# Substitutions in an antibody Fv directed at a CsbD-like protein

An asparagine on a loop between helices, flanked closely by acidic residues, is the most distinctive feature of this site on a CsbD-like domain-containing protein. The binder is an antibody Fv with a heavy chain (HC) and a light chain (LC), each numbered sequentially rather than by an antibody numbering scheme. Every structure and outcome described here comes from computation, and none from an assay.

Target sequence, possibly a single domain of the protein: MNWDQVEGKWKEMSGNIKAKWGDLTDQELTELDGNREALEGKIQAKYGKTKEQAKQEVDDFLNGN

Starting design: VH: EVQLQESGTELVKPGASVKISCKASGYTFTRYFMHWVKQRPEQGLEWIGYIYAKKGSTKYNEKFKVKATLTADQSSSTAYMQLNSLTSEDSAVYFCKRGIIAPDDIEYWGQGTTLTVSS VL: DIELTQSPSSLSASLGGKVTITCKASQDVKKELGWYQHKPGKGPRLLIHYTSRLQPGIPSRFRGSGSGRDYSFSISNLEGGDIATYYCLQDDPPYTFGGGTKLEIK

A model of the two together, with the target as the first chain:
């Protein structure tokens, strides 16, 4: 799966994203609005990850779906 | 360098409408959310809303949902805020700002647009 | 809406001194709270994001801390350039600001 597919069906994918990153709220997911860099930013902020770690986690999410 | 250039100071009559612009440069306009903030000396700062330039999707503070309309033009990298049915309560300085999307981003603000609504 | 009660509303302090400003939220904001500096004639400047994370270019004499509903901001080694109004902001929409703290240096 690539990010264009995730962005194109953001509401449908939000449940899978919340299952992966449980500290994200429904309101935060709505505000992200399919913006990959914003999701990575929230992962960095809420999970104390580096930019590289956050990018890798999103890449792994794409590969696992 | 990142710059947000707002339109000039406006003097308008009650009941009119105004459209404030915020021209962005020095970054990819579609990657970020543009926010609008109202400043009045005695009331401080109030968040109005944002627009996601890529999709045109908006979110408003409920207080401003009828008052303000946010739009963006990707071809000119310009965000707009229209304020309707102006009253003296709308006299304020209005800022655009580029919101951060990562913890180490720099937040940039426009210079402010002073709106004066006088009878 | 989350209300932020900022204290004090004004401060007067000496060059080289230290000041502390507090911000109490009406509910747990889970460390999603920032601090802004605002000088007349300029746009506000974000100093601190997510309770304690300094923005690029902000000196370490600015500090933030807190959790839950209770947050603090301090400025050490005060300089004349620190004369400004300071605001807390909570980052969960609808975004809300504290009432502000005017800092004067005598």
């Amino acid at each position: 799966m690539n990010w264009d597919q995730v962005e194109g069906k953001w509401k449908e994918m939000s449940g899978n994203i919340k299952a992966k990153w449980g500290d994200l709220t429904d309101q935060e997911l709505t505000e992200l609005d399919g913006n990959r860099e914003a999701l990575e930013g929230k992962i960095q902020a809420k999970y104390g990850k580096t930019k590289e770690q956050a990018k890798q986690e999103v890449d792994d999410f794409l590969n696992g779906n | 360098e990142v710059q947000l250039q707002e339109s000039g100071t406006e003097l308008v009559k009650p009941g009119a409408s105004v459209k404030i612009s915020c021209k962005a440069s020095g970054y990819t306009f579609t990657r970020y959310f543009m926010h609008w903030v109202k400043q009045r000396p005695e009331q401080g700062l109030e968040w109005i809303g944002y627009i996601y330039a890529k999709k045109g999707s908006t979110k408003y503070n409920e207080k401003f949902k009828v008052k303000a309309t946010l739009t963006a033009d990707q071809s000119s990298s310009t965000a707009y805020m229209q304020l309707n049915s102006l009253t003296s309560e709308d006299s304020a300085v209005y800022f655009c700002k580029r919101g951060i999307i990562a913890p180490d981003d720099i937040e940039y603000w426009g210079q402010g647009t002073t709106l004066t609504v006088s009878s | 809406d989350i209300e932020l009660t900022q204290s004090p509303s004004s401060l007067s302090a000496s060059l080289g001194g230290k000041v502390t400003i507090t911000c109490k939220a009406s509910q747990d904001v889970k460390k999603e709270l920032g601090w802004y500096q605002h000088k007349p004639g300029k746009g506000p400047r974000l100093l601190i994001h997510y309770t304690s994370r300094l923005q690029p270019g902000i000196p370490s004499r600015f500090r933030g801390s807190g959790s839950g509903r209770d947050y603090s901001f301090s400025i050490s080694n005060l300089e004349g350039g620190d004369i400004a109004t300071y605001y807390c902001l909570q980052d969960d929409p609808p975004y809300t600001f504290g009432g502000g703290t005017k800092l004067e240096i005598k």

In the starting model, the target's Asn35 is surrounded by HC Arg31, Phe33 and Tyr52. Basic HC side chains pair with the target's Glu7, Asp33 and Glu37, while HC CDR3 lies along the helix running from Glu37 to Lys46. The LC meets the far end of that helix and a second stretch around Gln27 and Glu31. Each variant is built on, and compared with, the current lead, which is initially the starting design.

## LC K30R

With LC K30R, the Fv is expected to bind about as well as before. Lys30, in CDR1, has no stable contact with the target, and arginine adds only a positive charge near the target's Lys46. A salt bridge between HC Asp104 and the target's Lys51 also disappears. Neither change registers in the outcome, and the substitution is not kept.

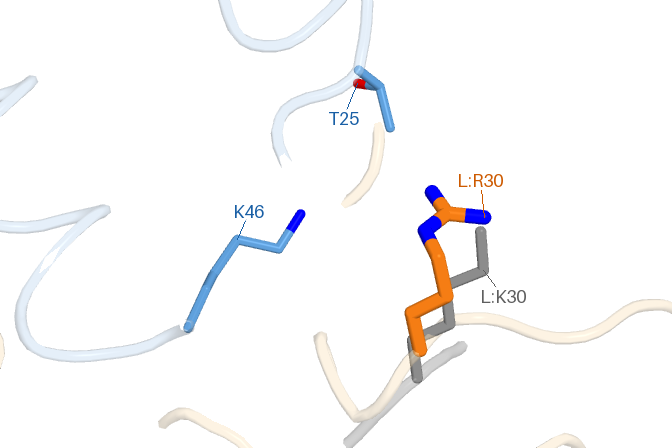
LC K30R beside target Thr25 and Lys46, with the old side chain in gray, the new one in orange and target residues in blue. Only one of the repeated predictions is pictured each time, with dashes for its possible hydrogen bonds; the text follows the consensus of the predictions, so the two can differ.

## LC R53M

LC R53M leaves predicted affinity essentially level with that of the current lead. Arg53, in CDR2, rests against the target's Ala45 and donates a hydrogen bond to its backbone. Methionine preserves the packing but cannot make that bond, which suggests that the bond contributes little. Arginine is retained.

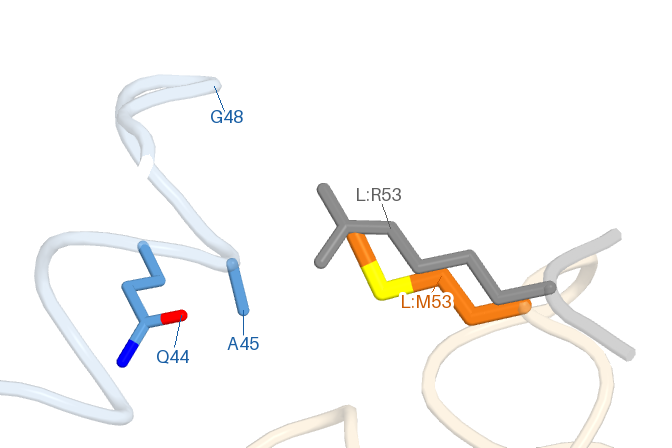
LC R53M with target Gln44, Ala45 and Gly48.

## HC F33A

The computed verdict on HC F33A is much weaker binding. Phe33, in CDR1, packs against the target's Asn35, and once the ring is cut back to a methyl group the Fv can no longer be placed reliably on the target. There are thus no new contacts to interpret, although a reasonable inference is that the ring forms a wall against which the asparagine sits. Phenylalanine stays.

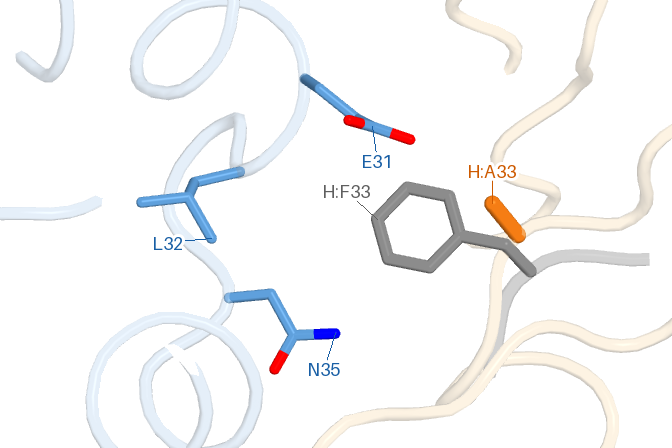
HC F33A with target Glu31, Leu32 and Asn35.

## HC I101Y

When HC I101Y is introduced, predicted affinity holds steady. Tyrosine covers the target's Glu37 and Ala38, as isoleucine does from this CDR3 position. Nearby, HC Arg31 gains packing against Glu37, HC Tyr52 a hydrogen bond to Glu7, and HC Lys54 a salt bridge to Asp4. Meanwhile, HC Pro103 loses contact with Gly41, and the bridge from HC Asp104 to Lys51 breaks. The position appears to accommodate an aromatic ring without net benefit, and the current lead is unchanged.

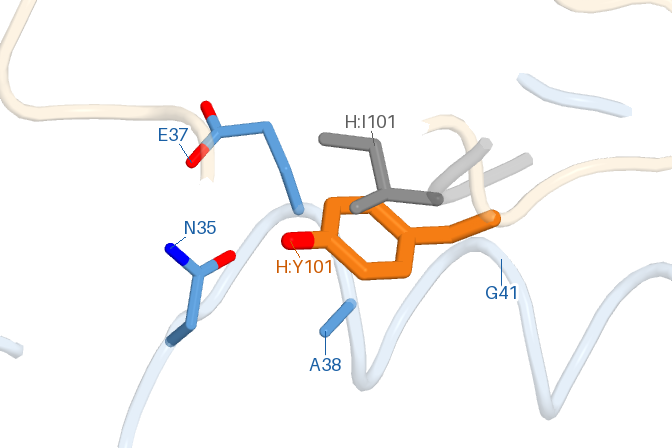
HC I101Y with target Asn35, Glu37, Ala38 and Gly41.

## HC I101L

With HC I101L, the Fv is predicted to bind more tightly. Leucine packs against the same target residues, Glu37 and Ala38, and the bridge from HC Asp104 to Lys51 is again lost, so the contacts alone do not explain the gain. Leucine branches one carbon farther from the backbone than isoleucine, which may give a better fit over the alanine methyl group and the aliphatic part of the glutamate. This variant becomes the current lead.

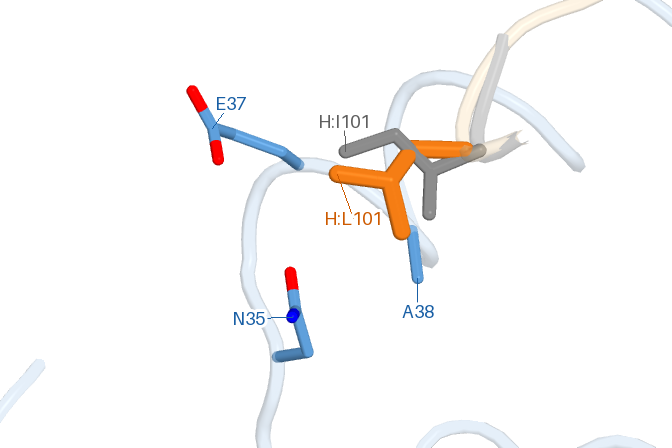
HC I101L with target Asn35, Glu37 and Ala38.

## HC F33A on the I101L background

Relative to the current lead, HC F33A is modelled as a far weaker binder. Here the complex can be examined, and alanine makes no stable target contact where phenylalanine packs against Asn35. HC Pro103 also loses touch with Gly41, while LC Asp92 gains packing and a hydrogen bond at the target's Thr25. A large penalty on both backgrounds supports the inference that the bulk of the ring matters directly. The substitution is discarded.

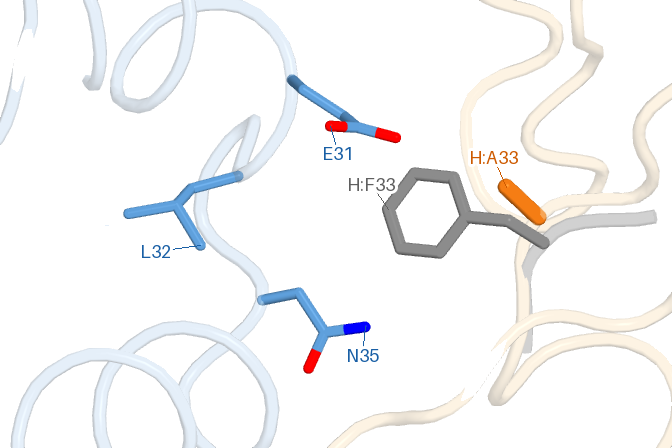
HC F33A on the I101L background, with target Glu31, Leu32 and Asn35.

## HC L101Q + LC R53Y

For HC L101Q + LC R53Y, the predicted result is weaker binding. Gln101 hydrogen-bonds to the target's Asn35 and still touches Ala38, but gives up the packing of leucine against Glu37. Tyr53 rests on Ala45, without the hydrogen bonds that arginine makes in the current lead to the backbone of Gln44 and Ala45.

Elsewhere, LC Asp92 gains a hydrogen bond to Gln27. HC Tyr52, however, loses its bond to Asn35, LC Tyr95 its bond to Glu31, and LC Glu32 its salt bridge to Lys46. Glutamine may compete with Tyr52 for the asparagine, but the effects of the two substitutions cannot be separated. Neither is carried forward.

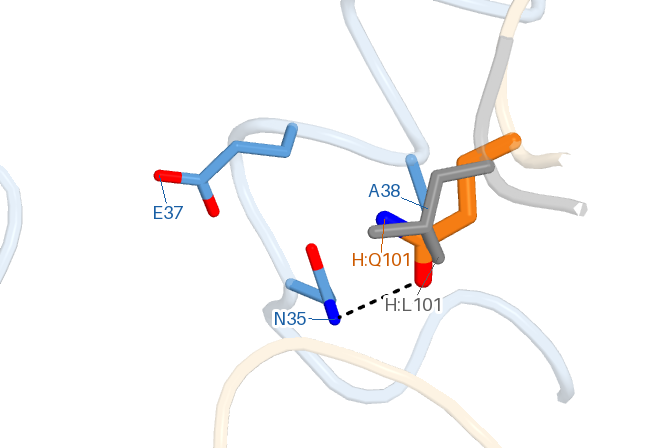
HC L101Q with target Asn35, Glu37 and Ala38.

## HC L101S

On introduction of HC L101S, computed affinity falls sharply. The packing of leucine against the target's Glu37 and Ala38 gives way to a complex with no dependable arrangement. Serine is short and polar, and probably cannot cover a helical surface that isoleucine, tyrosine and leucine all reach. Leucine is retained.

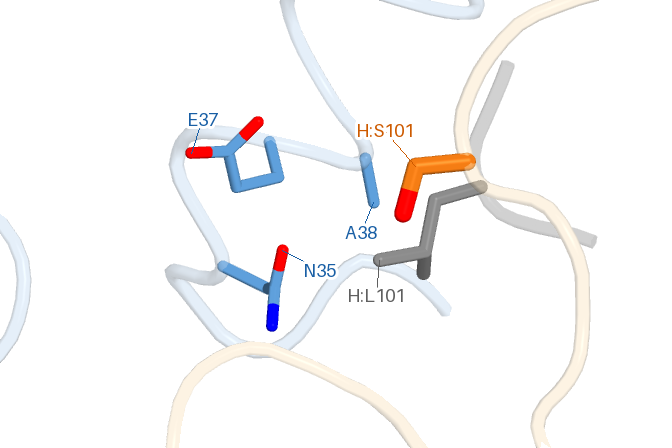
HC L101S with target Asn35, Glu37 and Ala38.

## LC Y50L

An Fv carrying LC Y50L is expected to bind much as the current lead does. Both tyrosine and leucine pack against the target's Ala45 from this CDR2 position, so a nonpolar side chain seems sufficient, aromatic or not. The hydrogen bonds from LC Arg53 to the Ala45 backbone and from LC Tyr95 to Glu31 are lost at no evident cost. The variant is not adopted.

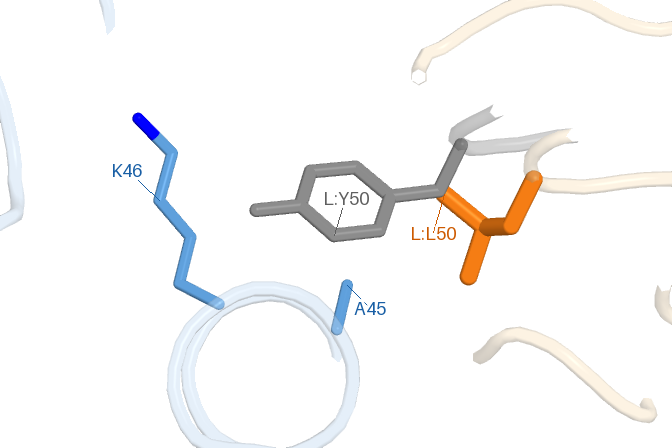
LC Y50L with target Ala45 and Lys46.

## HC Y52T

Compared with the current lead, HC Y52T is far weaker in predicted binding. Tyr52, in CDR2, lies against the target's Asp33 and Asn35 and hydrogen-bonds to the latter. With threonine, no trustworthy binding geometry emerges. Threonine keeps a hydroxyl group but presumably lacks the reach and the flat surface to engage this loop, although the variant cannot distinguish lost packing from lost hydrogen bonding. Tyrosine stays.

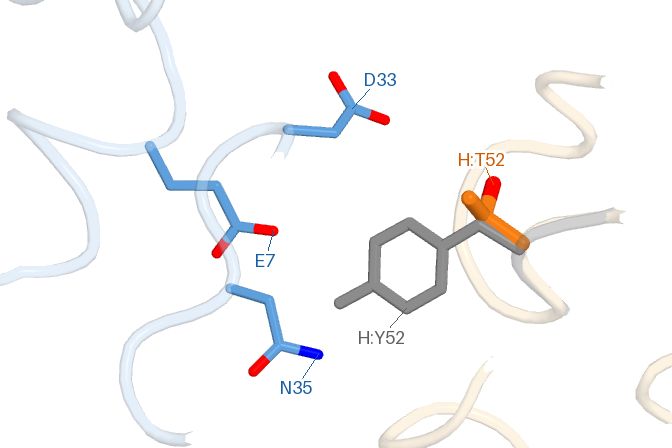
HC Y52T with target Glu7, Asp33 and Asn35.

## HC R31Y

The modelled consequence of HC R31Y is a large loss of binding strength. Arg31, in CDR1, hydrogen-bonds through its backbone to the target's Asn35 and forms a salt bridge with Glu37. Tyrosine preserves the backbone bond but has no charge to offer the glutamate. HC Pro103 also loses its packing on Gly41, and LC Arg53 its bond to the Ala45 backbone. The salt bridge is the likeliest missing element, and arginine is kept.

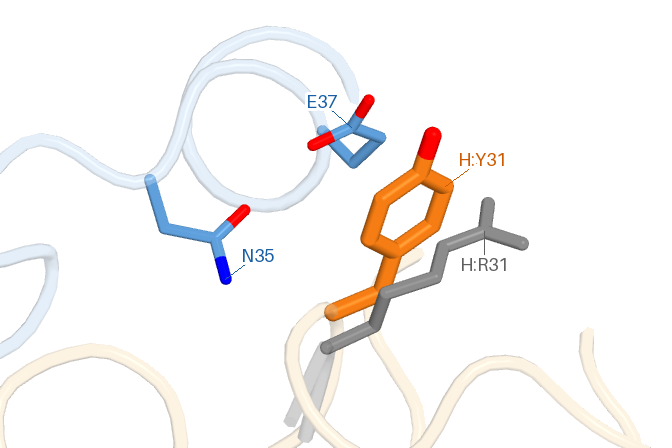
HC R31Y with target Asn35 and Glu37.

## HC L101A + HC A102L

With HC L101A + HC A102L, predicted affinity drops steeply. In the current lead, Leu101 covers the target's Glu37 and Ala38, while Ala102 only grazes Gly41 and Gln44. Moving the bulk one position along CDR3 leaves the complex without a well-defined orientation. Alanine may be too small at 101, as serine seems to be, or leucine may crowd the helix at 102, and the paired change does not say which. Both are set aside.

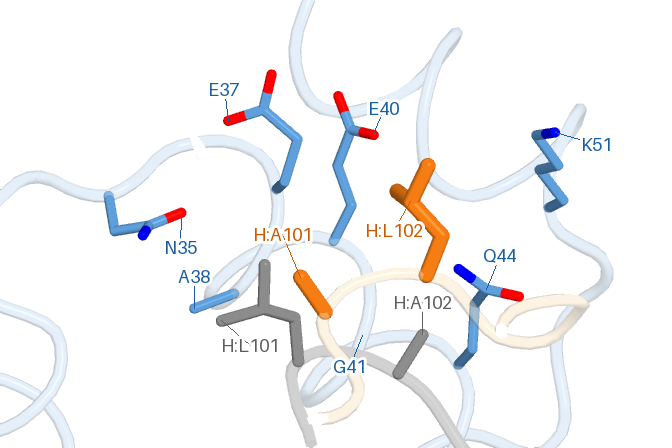
HC L101A + HC A102L with target Asn35, Glu37, Ala38, Glu40, Gly41, Gln44 and Lys51.

## HC K55N

With HC K55N, the Fv is expected to hold the target less tightly. Lys55, in CDR2, packs against the target's Glu7 and engages Asp33 through both a salt bridge and a hydrogen bond to its backbone. Asparagine hydrogen-bonds to Asp33 but loses the charge pairing and the contact with Glu7, and the bond from LC Arg53 to the Ala45 backbone also lapses. This acidic patch appears to favor a long, positive side chain over a short, neutral one. Lysine is retained.

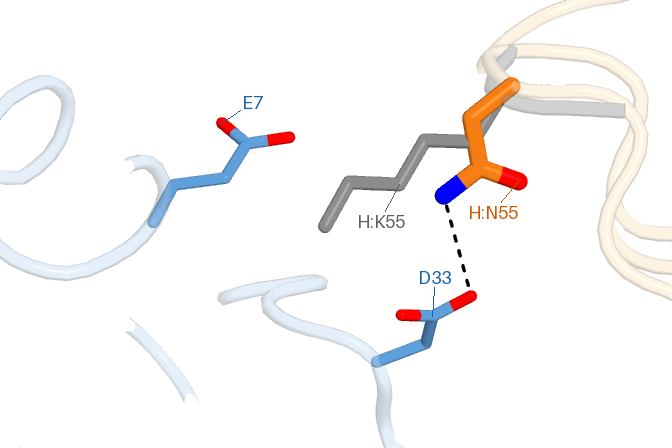
HC K55N with target Glu7 and Asp33.

## HC Y50R + LC E32S

Against the current lead, HC Y50R + LC E32S is predicted to bind more strongly. HC Tyr50, in CDR2, merely packs against the target's Glu31. Arginine maintains that packing, hydrogen-bonds to the Glu31 backbone and forms salt bridges with Glu31 and Asp33. In LC CDR1, Glu32 pairs with the target's Lys42 and Lys46 but lies close to the like-charged Glu28. Serine removes both the attraction and the repulsion, making only marginal contact with Glu28 and Lys46.

In addition, HC Phe33 now packs against the target's Leu32, HC Lys59 packs against Thr30, and LC Asp92 hydrogen-bonds to Thr25. Better charge matching with the acidic surface is a plausible explanation, but neither substitution is examined alone, so neither can be given the credit. Both enter the current lead.

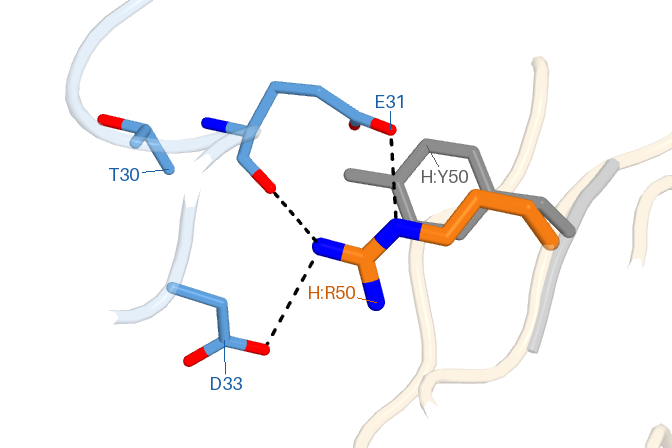
HC Y50R with target Thr30, Glu31 and Asp33.

## HC K59S

For HC K59S, the computed verdict is improved binding. Lys59, in CDR2, packs against the target's Thr30 but forms no salt bridge. Serine trades that contact for a hydrogen bond to Glu31, while LC Tyr95 loses its packing and hydrogen bond to the same glutamate. A small hydroxyl-bearing residue may suit Glu31 better now that HC Arg50 supplies a countercharge, and removing the lysine may also ease repulsion with that arginine. The substitution is carried forward.

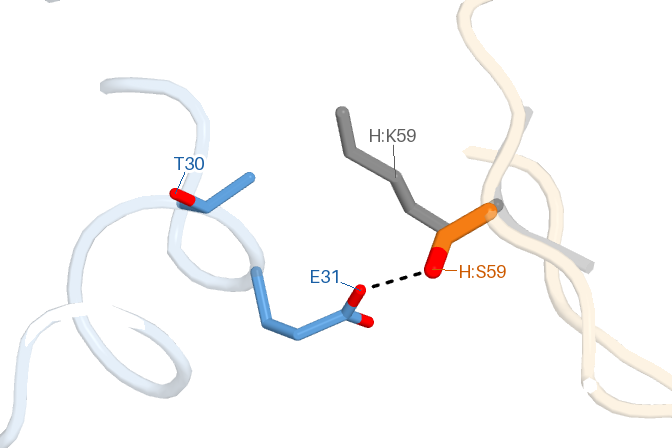
HC K59S with target Thr30 and Glu31.

## The resulting design

The best design overall combines HC Y50R + HC K59S + HC I101L + LC E32S. It is predicted to bind far more strongly than the starting Fv, and its interface is modelled with confidence.

Final design: VH: EVQLQESGTELVKPGASVKISCKASGYTFTRYFMHWVKQRPEQGLEWIGRIYAKKGSTSYNEKFKVKATLTADQSSSTAYMQLNSLTSEDSAVYFCKRGILAPDDIEYWGQGTTLTVSS VL: DIELTQSPSSLSASLGGKVTITCKASQDVKKSLGWYQHKPGKGPRLLIHYTSRLQPGIPSRFRGSGSGRDYSFSISNLEGGDIATYYCLQDDPPYTFGGGTKLEIK

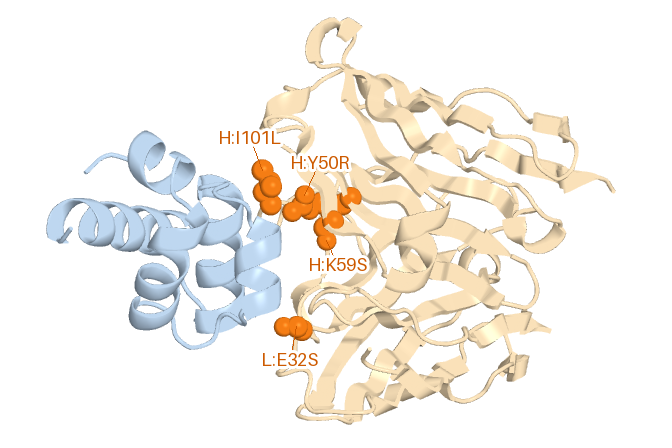
The final complex, with the target in pale blue, the binder in pale orange and the side chains that differ from the start as orange spheres.

## What the target asks of a binder

The predictions favor an interface centered on the target's Asp33 to Asn35 loop, with the aromatic rings of HC Phe33 and Tyr52 packed against Asn35. Around that core they favor long, positive side chains that reach acidic partners: HC Arg31 for Glu37, and HC Lys55 for Asp33 beside Glu7. HC Arg50, facing Glu31 and Asp33, fits this pattern, although its benefit is seen only together with LC Ser32. Charge is not needed everywhere, since HC position 59 does better with a serine that hydrogen-bonds to Glu31 than with an unpaired lysine.

Over the target's Glu37 and Ala38, HC position 101 appears to need a sizeable, largely nonpolar side chain, with leucine the best of those examined. LC positions 30, 50 and 53 each accept a substitution with little predicted effect, and the salt bridge from HC Asp104 to Lys51 seems dispensable. On this computed evidence, the changes to avoid are shrinking the rings at HC 33 and 52, removing the positive charge at HC 31 or 55, and placing a small, polar residue at HC 101.